Substitutions in a minibinder against a bacterial transposase protein

The target was a bacterial transposase IS204/IS1001/IS1096/IS1165 zinc-finger domain-containing protein.

Target sequence: MFQPTGPDLSLPTASSTVELFRDPVSVVFNLPGYQVLSACDLPMGGRRVIAAADSVEAACPDCGVISSRVHQRTRQRVKDLGVGGKNIELIVIKPRFLCTEVACARRTFTQVTSQLPFRVRCTARLKAAAVEAVLDEGMPIWRACARHRLGWATINAAVVGGGADAMGSDS

Starting binder sequence: SEIEEVMKIIDELLEMMSKGMESADKEEIDEIEQKVAQKMAEVIDSMVKNEEDKQELEKQIDEKFKEIFEKFLNN

Folding the sequences together gives this model.
Amino acid sequence: MFQPTGPDLSLPTASSTVELFRDPVSVVFNLPGYQVLSACDLPMGGRRVIAAADSVEAACPDCGVISSRVHQRTRQRVKDLGVGGKNIELIVIKPRFLCTEVACARRTFTQVTSQLPFRVRCTARLKAAAVEAVLDEGMPIWRACARHRLGWATINAAVVGGGADAMGSDS
Amino acid sequence: SEIEEVMKIIDELLEMMSKGMESADKEEIDEIEQKVAQKMAEVIDSMVKNEEDKQELEKQIDEKFKEIFEKFLNN
Repeated sequence: MFQPTGPDLSLPTASSTVELFRDPVSVVFNLPGYQVLSACDLPMGGRRVIAAADSVEAACPDCGVISSRVHQRTRQRVKDLGVGGKNIELIVIKPRFLCTEVACARRTFTQVTSQLPFRVRCTARLKAAAVEAVLDEGMPIWRACARHRLGWATINAAVVGGGADAMGSDS
Repeated sequence: SEIEEVMKIIDELLEMMSKGMESADKEEIDEIEQKVAQKMAEVIDSMVKNEEDKQELEKQIDEKFKEIFEKFLNN
């Protein structure tokens, strides 16, 4: 005897109802667009987290056509917010999609996500935490560098850009 | 005084950082910078008791960092 009872998940649907049961580690780690695959302690201290992109498709940045054709998978190593007093080395595995629009000159592309812009060495949330320490807590930039393991020039540029945005908008 | 002693240590650490940066690639510069900042934090937190002195010293240190990085980034 056939047949599904209840919701028919065999139909093509954009629904993400299955995501209601994300594994607890991915929920707690809370890296939008990714699922944690593994974590281990590093010999010199700190922790490596390996995460994979959730996305099965993405829009081409040049033409906007959605592709689900994966050309290859790439790895990106970045620093992330510490967890439980441990520094985090994050390795993100994400697809490189083929652009399927014949009129488009772009052949492949990778997805950019909110915490992981193109070719960064740290998550946006780590940089934001450092900027917040400087702007909201009054922490000297050099101390924010030591706390968050980011470069002085990186944090100074982000603080100037964030402060300039606030000043430019409100002045 | 204890502030003069601390400043001498800080200046020596920043000199070491500046010299190390002259022969380092970008990744090495970040590592040198992080080690120096960590050591300076340890020195200041252990040796400087007066909060007003600490705040002034930390402001001066950011100015020294700015001078160092402007020299390297502008050339």

All structures and outcomes here came from computational prediction, not from an assay.

Under the binder substitutions K26F/M40V, predicted binding was better. K26 had made no lasting contact, whereas F26 grazed target R121, A153 and T154. V40 lay against target W142, as the methionine had. Binder D30 gained hydrogen bonds to the target's T154 and G151 backbone, so the binder's second helix may have seated better, though neither substitution could be credited alone. Both were kept in the parent sequence, the basis for subsequent mutants.

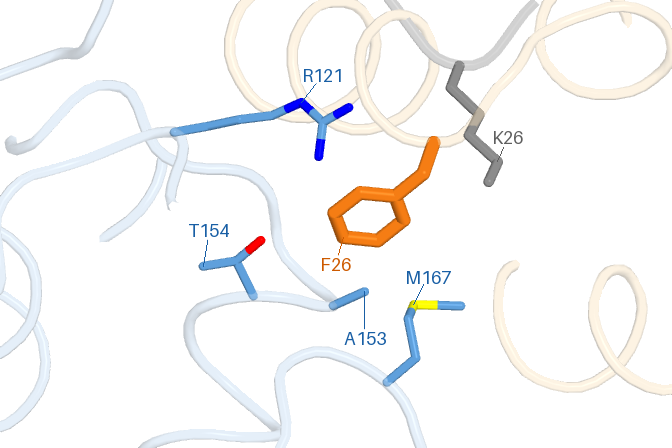
K26F, with the old side chain in gray, the new one in orange, and target R121, A153, T154 and M167 in blue. The close-ups each come from a single predicted structure, whose polar contacts are dashed; the text follows the consensus of the predictions, so the two can differ.

Of the parent sequence and the F69M mutant, neither was predicted to be the better binder. F69, in the third helix, had rested on target W152 and A153. Methionine reached only W152, but binder L73 picked up A153, perhaps compensating. The substitution was not kept.

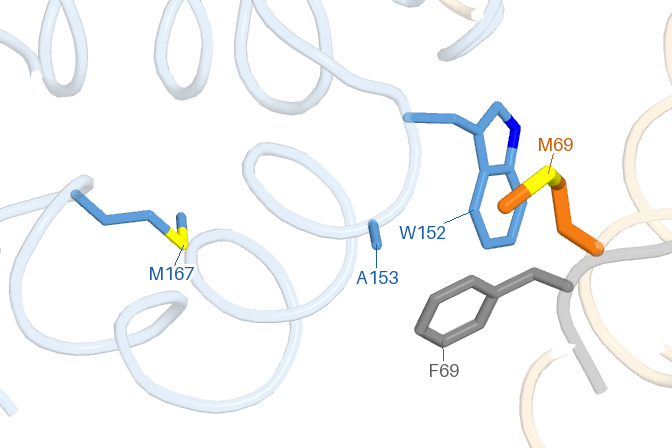
F69M beside target W152, A153 and M167.

In predicted binding, the A37S/V40I mutant was impaired. A37 had nestled against target W142, C145 and A146, while serine only brushed W142 and A146. I40 retained valine's contact with W142, and binder D30 lost its hydrogen bond to target G151. A hydroxyl may have suited the largely nonpolar patch poorly, although the pair did not isolate that effect.

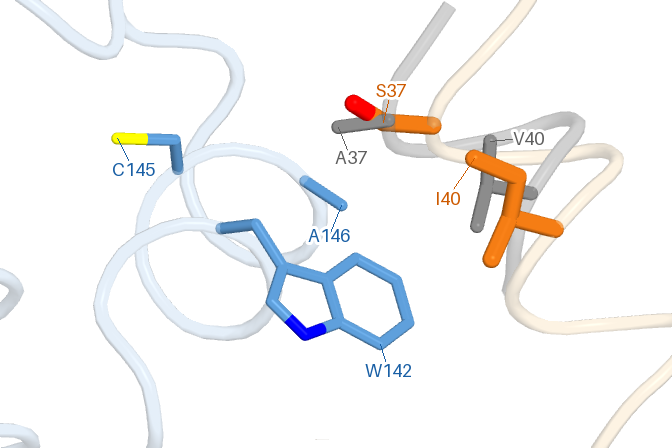
A37S/V40I with target W142, C145 and A146.

For D62E, predicted affinity went up. Aspartate had already touched target P140, I141 and W142, with hydrogen bonds to the I141 and W142 backbone and to target W152. Glutamate preserved all of this and also packed against W152. Its extra methylene probably added contact with the indole ring while leaving the carboxylate well placed. D62E joined K26F/M40V in the parent sequence.

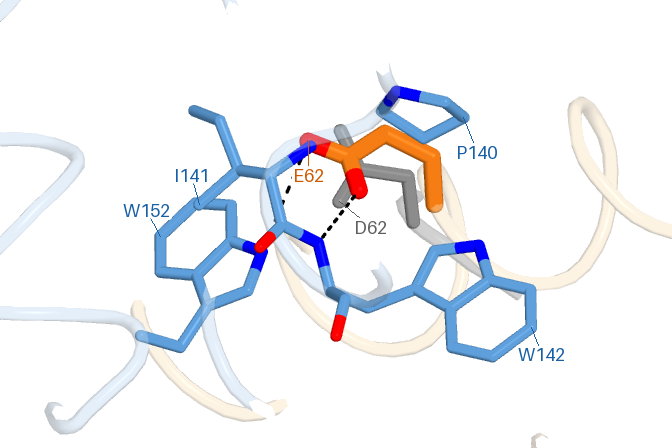
D62E among target P140, I141, W142 and W152.

The binder was next altered by E33R/F69L, and its predicted grip was greatly loosened. E33 had hydrogen-bonded to the backbone of target W152 and A153, the same residues that F69 covered. The mutant could not be placed reliably on the target, so its contacts were unknown. Arginine cannot accept hydrogen bonds as a carboxylate does, a plausible cause, but the leucine may have contributed.

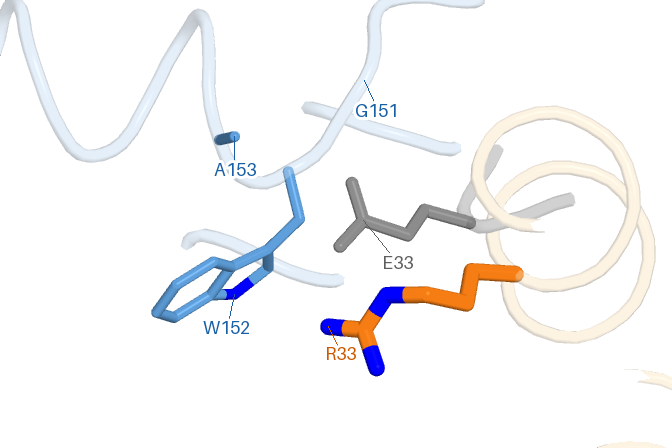
E33R with target G151, W152 and A153.

Under F69M, now in a parent sequence containing E62, modelled binding was worse. Methionine again held target W152 and gave up A153. This time binder L73 gained no contact, and E62 stopped packing against W152. The cost of removing the phenyl ring thus appeared to depend on its neighbours.

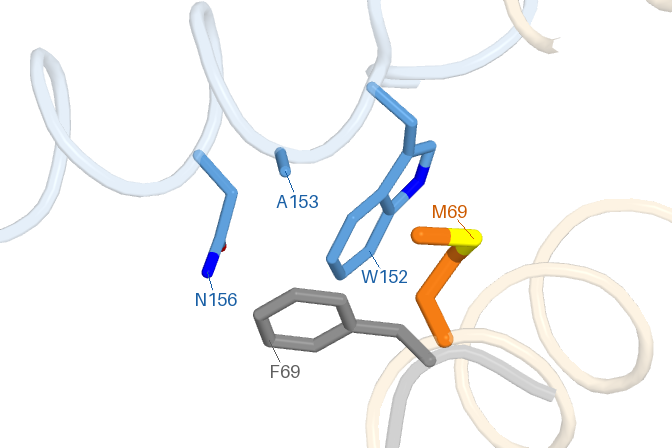
F69M near target W152, A153 and N156.

Between the parent sequence and K54R/E58D, the prediction favored neither. K54 had sat near the like charge of target R143, while R54 made no persistent contact. D58 kept glutamate's salt bridge to R143 and its backbone hydrogen bond to target W142, and added packing against target P140 and R143. Either acid seemed adequate here, and the parent sequence was retained.

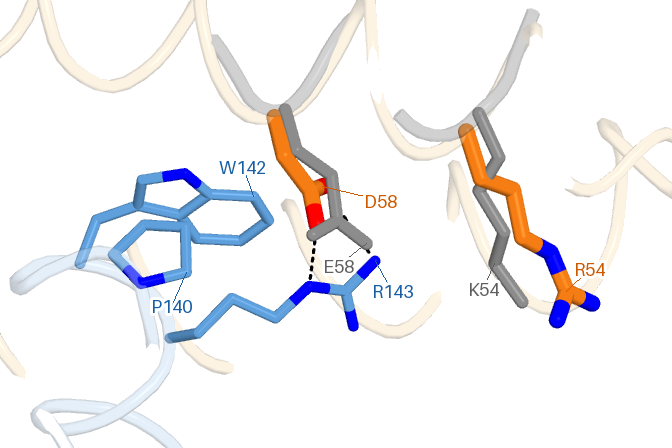
K54R/E58D with target P140, W142 and R143.

In computed binding, the F26Y/Q34W mutant was essentially unchanged. Tyrosine skimmed target T154, as phenylalanine had. Q34 had leaned on target R149, and the larger tryptophan spread onto C145 and L150 too, but binder A37 lost its contact with C145. The ring may have redistributed packing more than it added any. Neither substitution was kept.

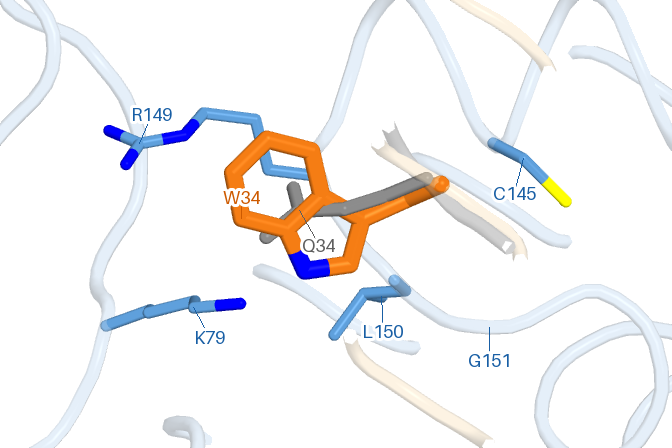
Q34W with target residues including C145, R149 and L150.

Altering the binder by E27P/E62K loosened its predicted hold. Proline still touched target R121 but could not form E27's salt bridge. K62 met only target P140, forfeiting E62's packing and hydrogen bonds with I141, W142 and W152. The NH groups there probably called for an acceptor, which a lysine side chain lacks, though either substitution could have been costly.

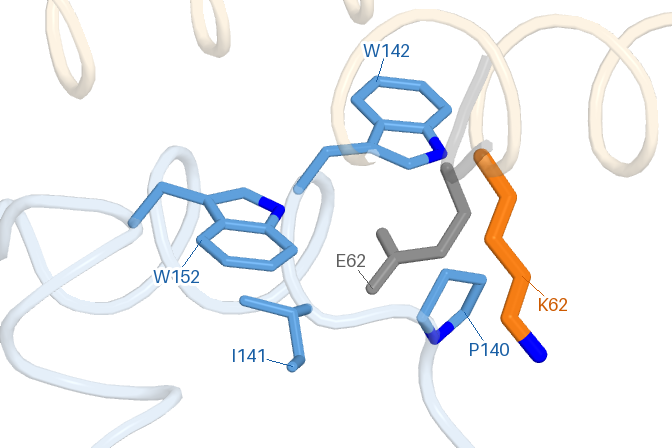
E62K with target P140, I141, W142 and W152.

For E58R/F69L, predicted affinity went sharply down. E58 had paired with target R143, and F69 had packed against target W152 and A153. No dependable arrangement emerged for the mutant. Repulsion between R58 and R143 was a reasonable inference, but F69L, also present in E33R/F69L, could not be excluded as the cause.

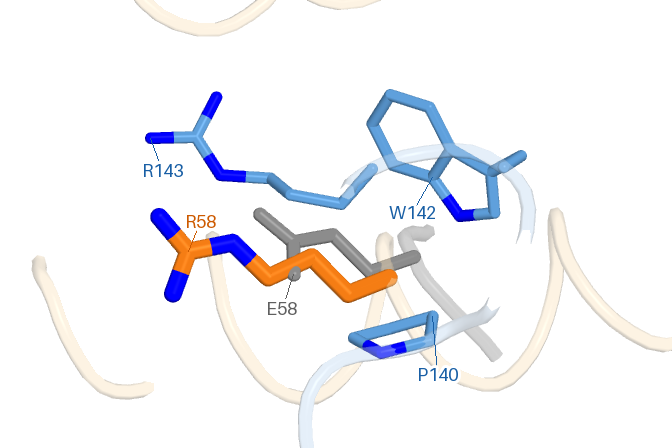
E58R near target P140, W142 and R143.

Under I61Q/F69N, predicted binding was about the same. Glutamine took over isoleucine's contact with target W142, and asparagine kept target W152 but lost A153. Binder A41 and I44 gained contact with W142, possibly offsetting E62's lost hydrogen bond to its backbone. An aromatic residue at position 69 was apparently dispensable in this combination, but the pair was not carried forward.

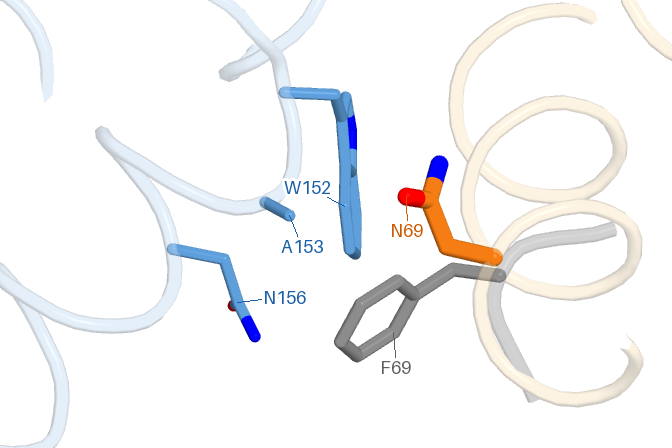
F69N beside target W152, A153 and N156.

Of the parent sequence and the I61T mutant, the parent was the better predicted binder. Threonine, like isoleucine, touched target W142, yet the distant salt bridges from binder E27 to target R121 and from binder D30 to target K79 disappeared. The local contacts did not explain the result, nor did polarity alone, since glutamine had been tolerated alongside F69N.

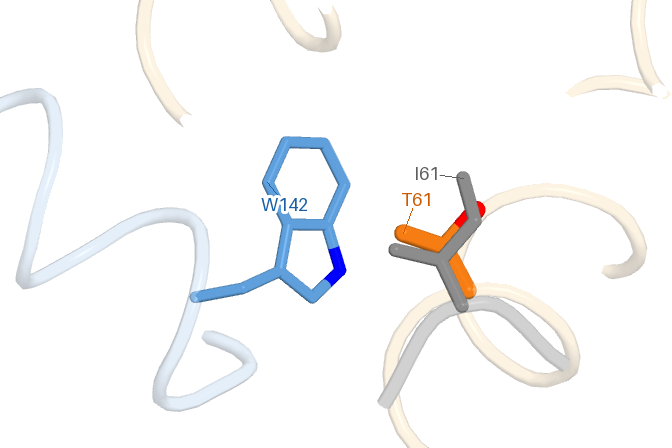
I61T next to target W142.

In modelled binding, the E33Y/Q38A mutant was severely impaired. Tyrosine lay against target W142, C145 and W152 but lacked E33's hydrogen bonds to the W152 and A153 backbone. A38 still met target A146, as glutamine had, while binder D30 lost its links to target K79 and G151. Removal of the E33 carboxylate seemed the likelier cause, although it was not tested alone.

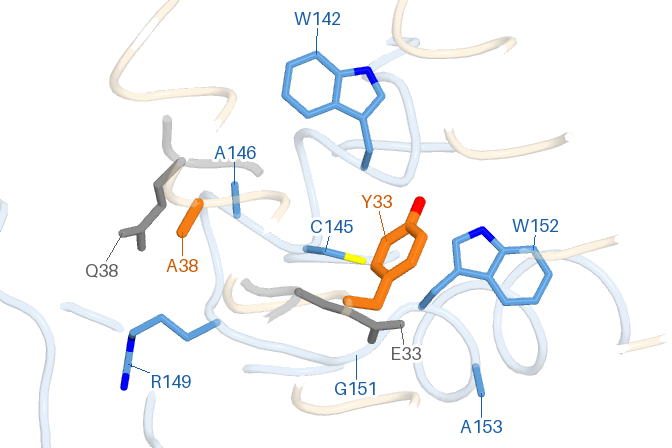
E33Y/Q38A with target residues including W142, A146, W152 and A153.

The binder was altered by I61L/F65W, and its expected grip became much looser. L61 still contacted target W142, and W65, like F65, contacted both W142 and W152. Farther away, binder E27 and D30 lost their salt bridges to target R121 and K79. The bulkier ring or leucine's different branching may have shifted the binder, but the local contacts did not account for so large a drop.

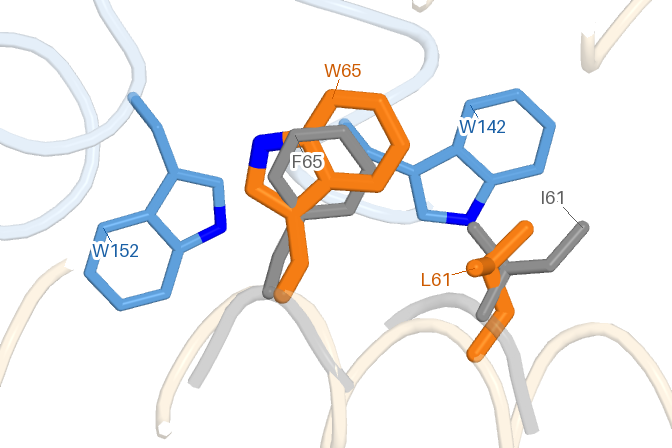
I61L/F65W against target W142 and W152.

Under A37S alone, predicted binding was worse. Alanine had fitted against target C145 and A146, whereas serine kept only A146, and binder D30 lost its interactions with target K79 and T154. This agreed with A37S/V40I and suggested that the spot preferred a plain methyl group to a slightly larger, polar side chain.

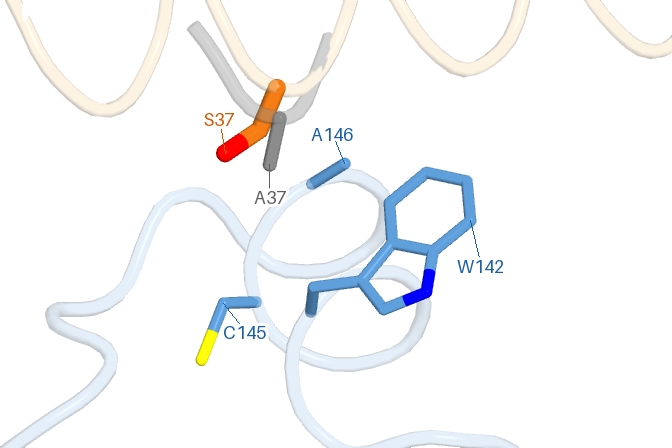
A37S beside target W142, C145 and A146.

The best design overall carried K26F/M40V/D62E. Its interface was modelled with confidence, and it was predicted to bind far better than the starting binder.

Final binder sequence: SEIEEVMKIIDELLEMMSKGMESADFEEIDEIEQKVAQKVAEVIDSMVKNEEDKQELEKQIEEKFKEIFEKFLNN

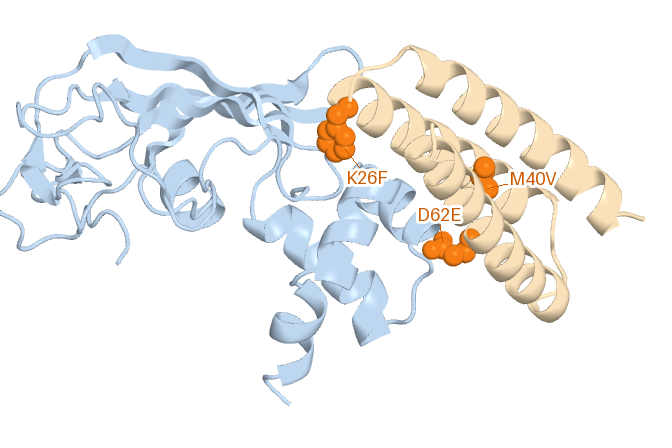
The final complex, with the target in pale blue, the binder in pale orange, and side chains that differ from the start as orange spheres.

Taken together, the predictions favored a binder that packed around target W142 and W152 and anchored that patch with acidic side chains. Glutamate was preferred at binder positions 33 and 62, where it hydrogen-bonded to the target backbone, and at 62 it outperformed the shorter aspartate. Binder E27 paired with target R121, D30 with target K79, and D45 and E58 with target R143. Aspartate also served at 58 alongside K54R.

For packing, the predictions favored a small alanine at binder position 37, aliphatic V40 and I61, and phenylalanines at 65 and 69, with tolerance at 69 depending on context. F26 was favored only as tested with V40, and more bulk at 26 and 34 brought no gain. Serine at 37 and threonine at 61 were each disfavored alone. On the less direct evidence of paired substitutions, the predictions also argued against positive charges at 33, 58 or 62, tyrosine at 33, leucine at 69, and I61L/F65W.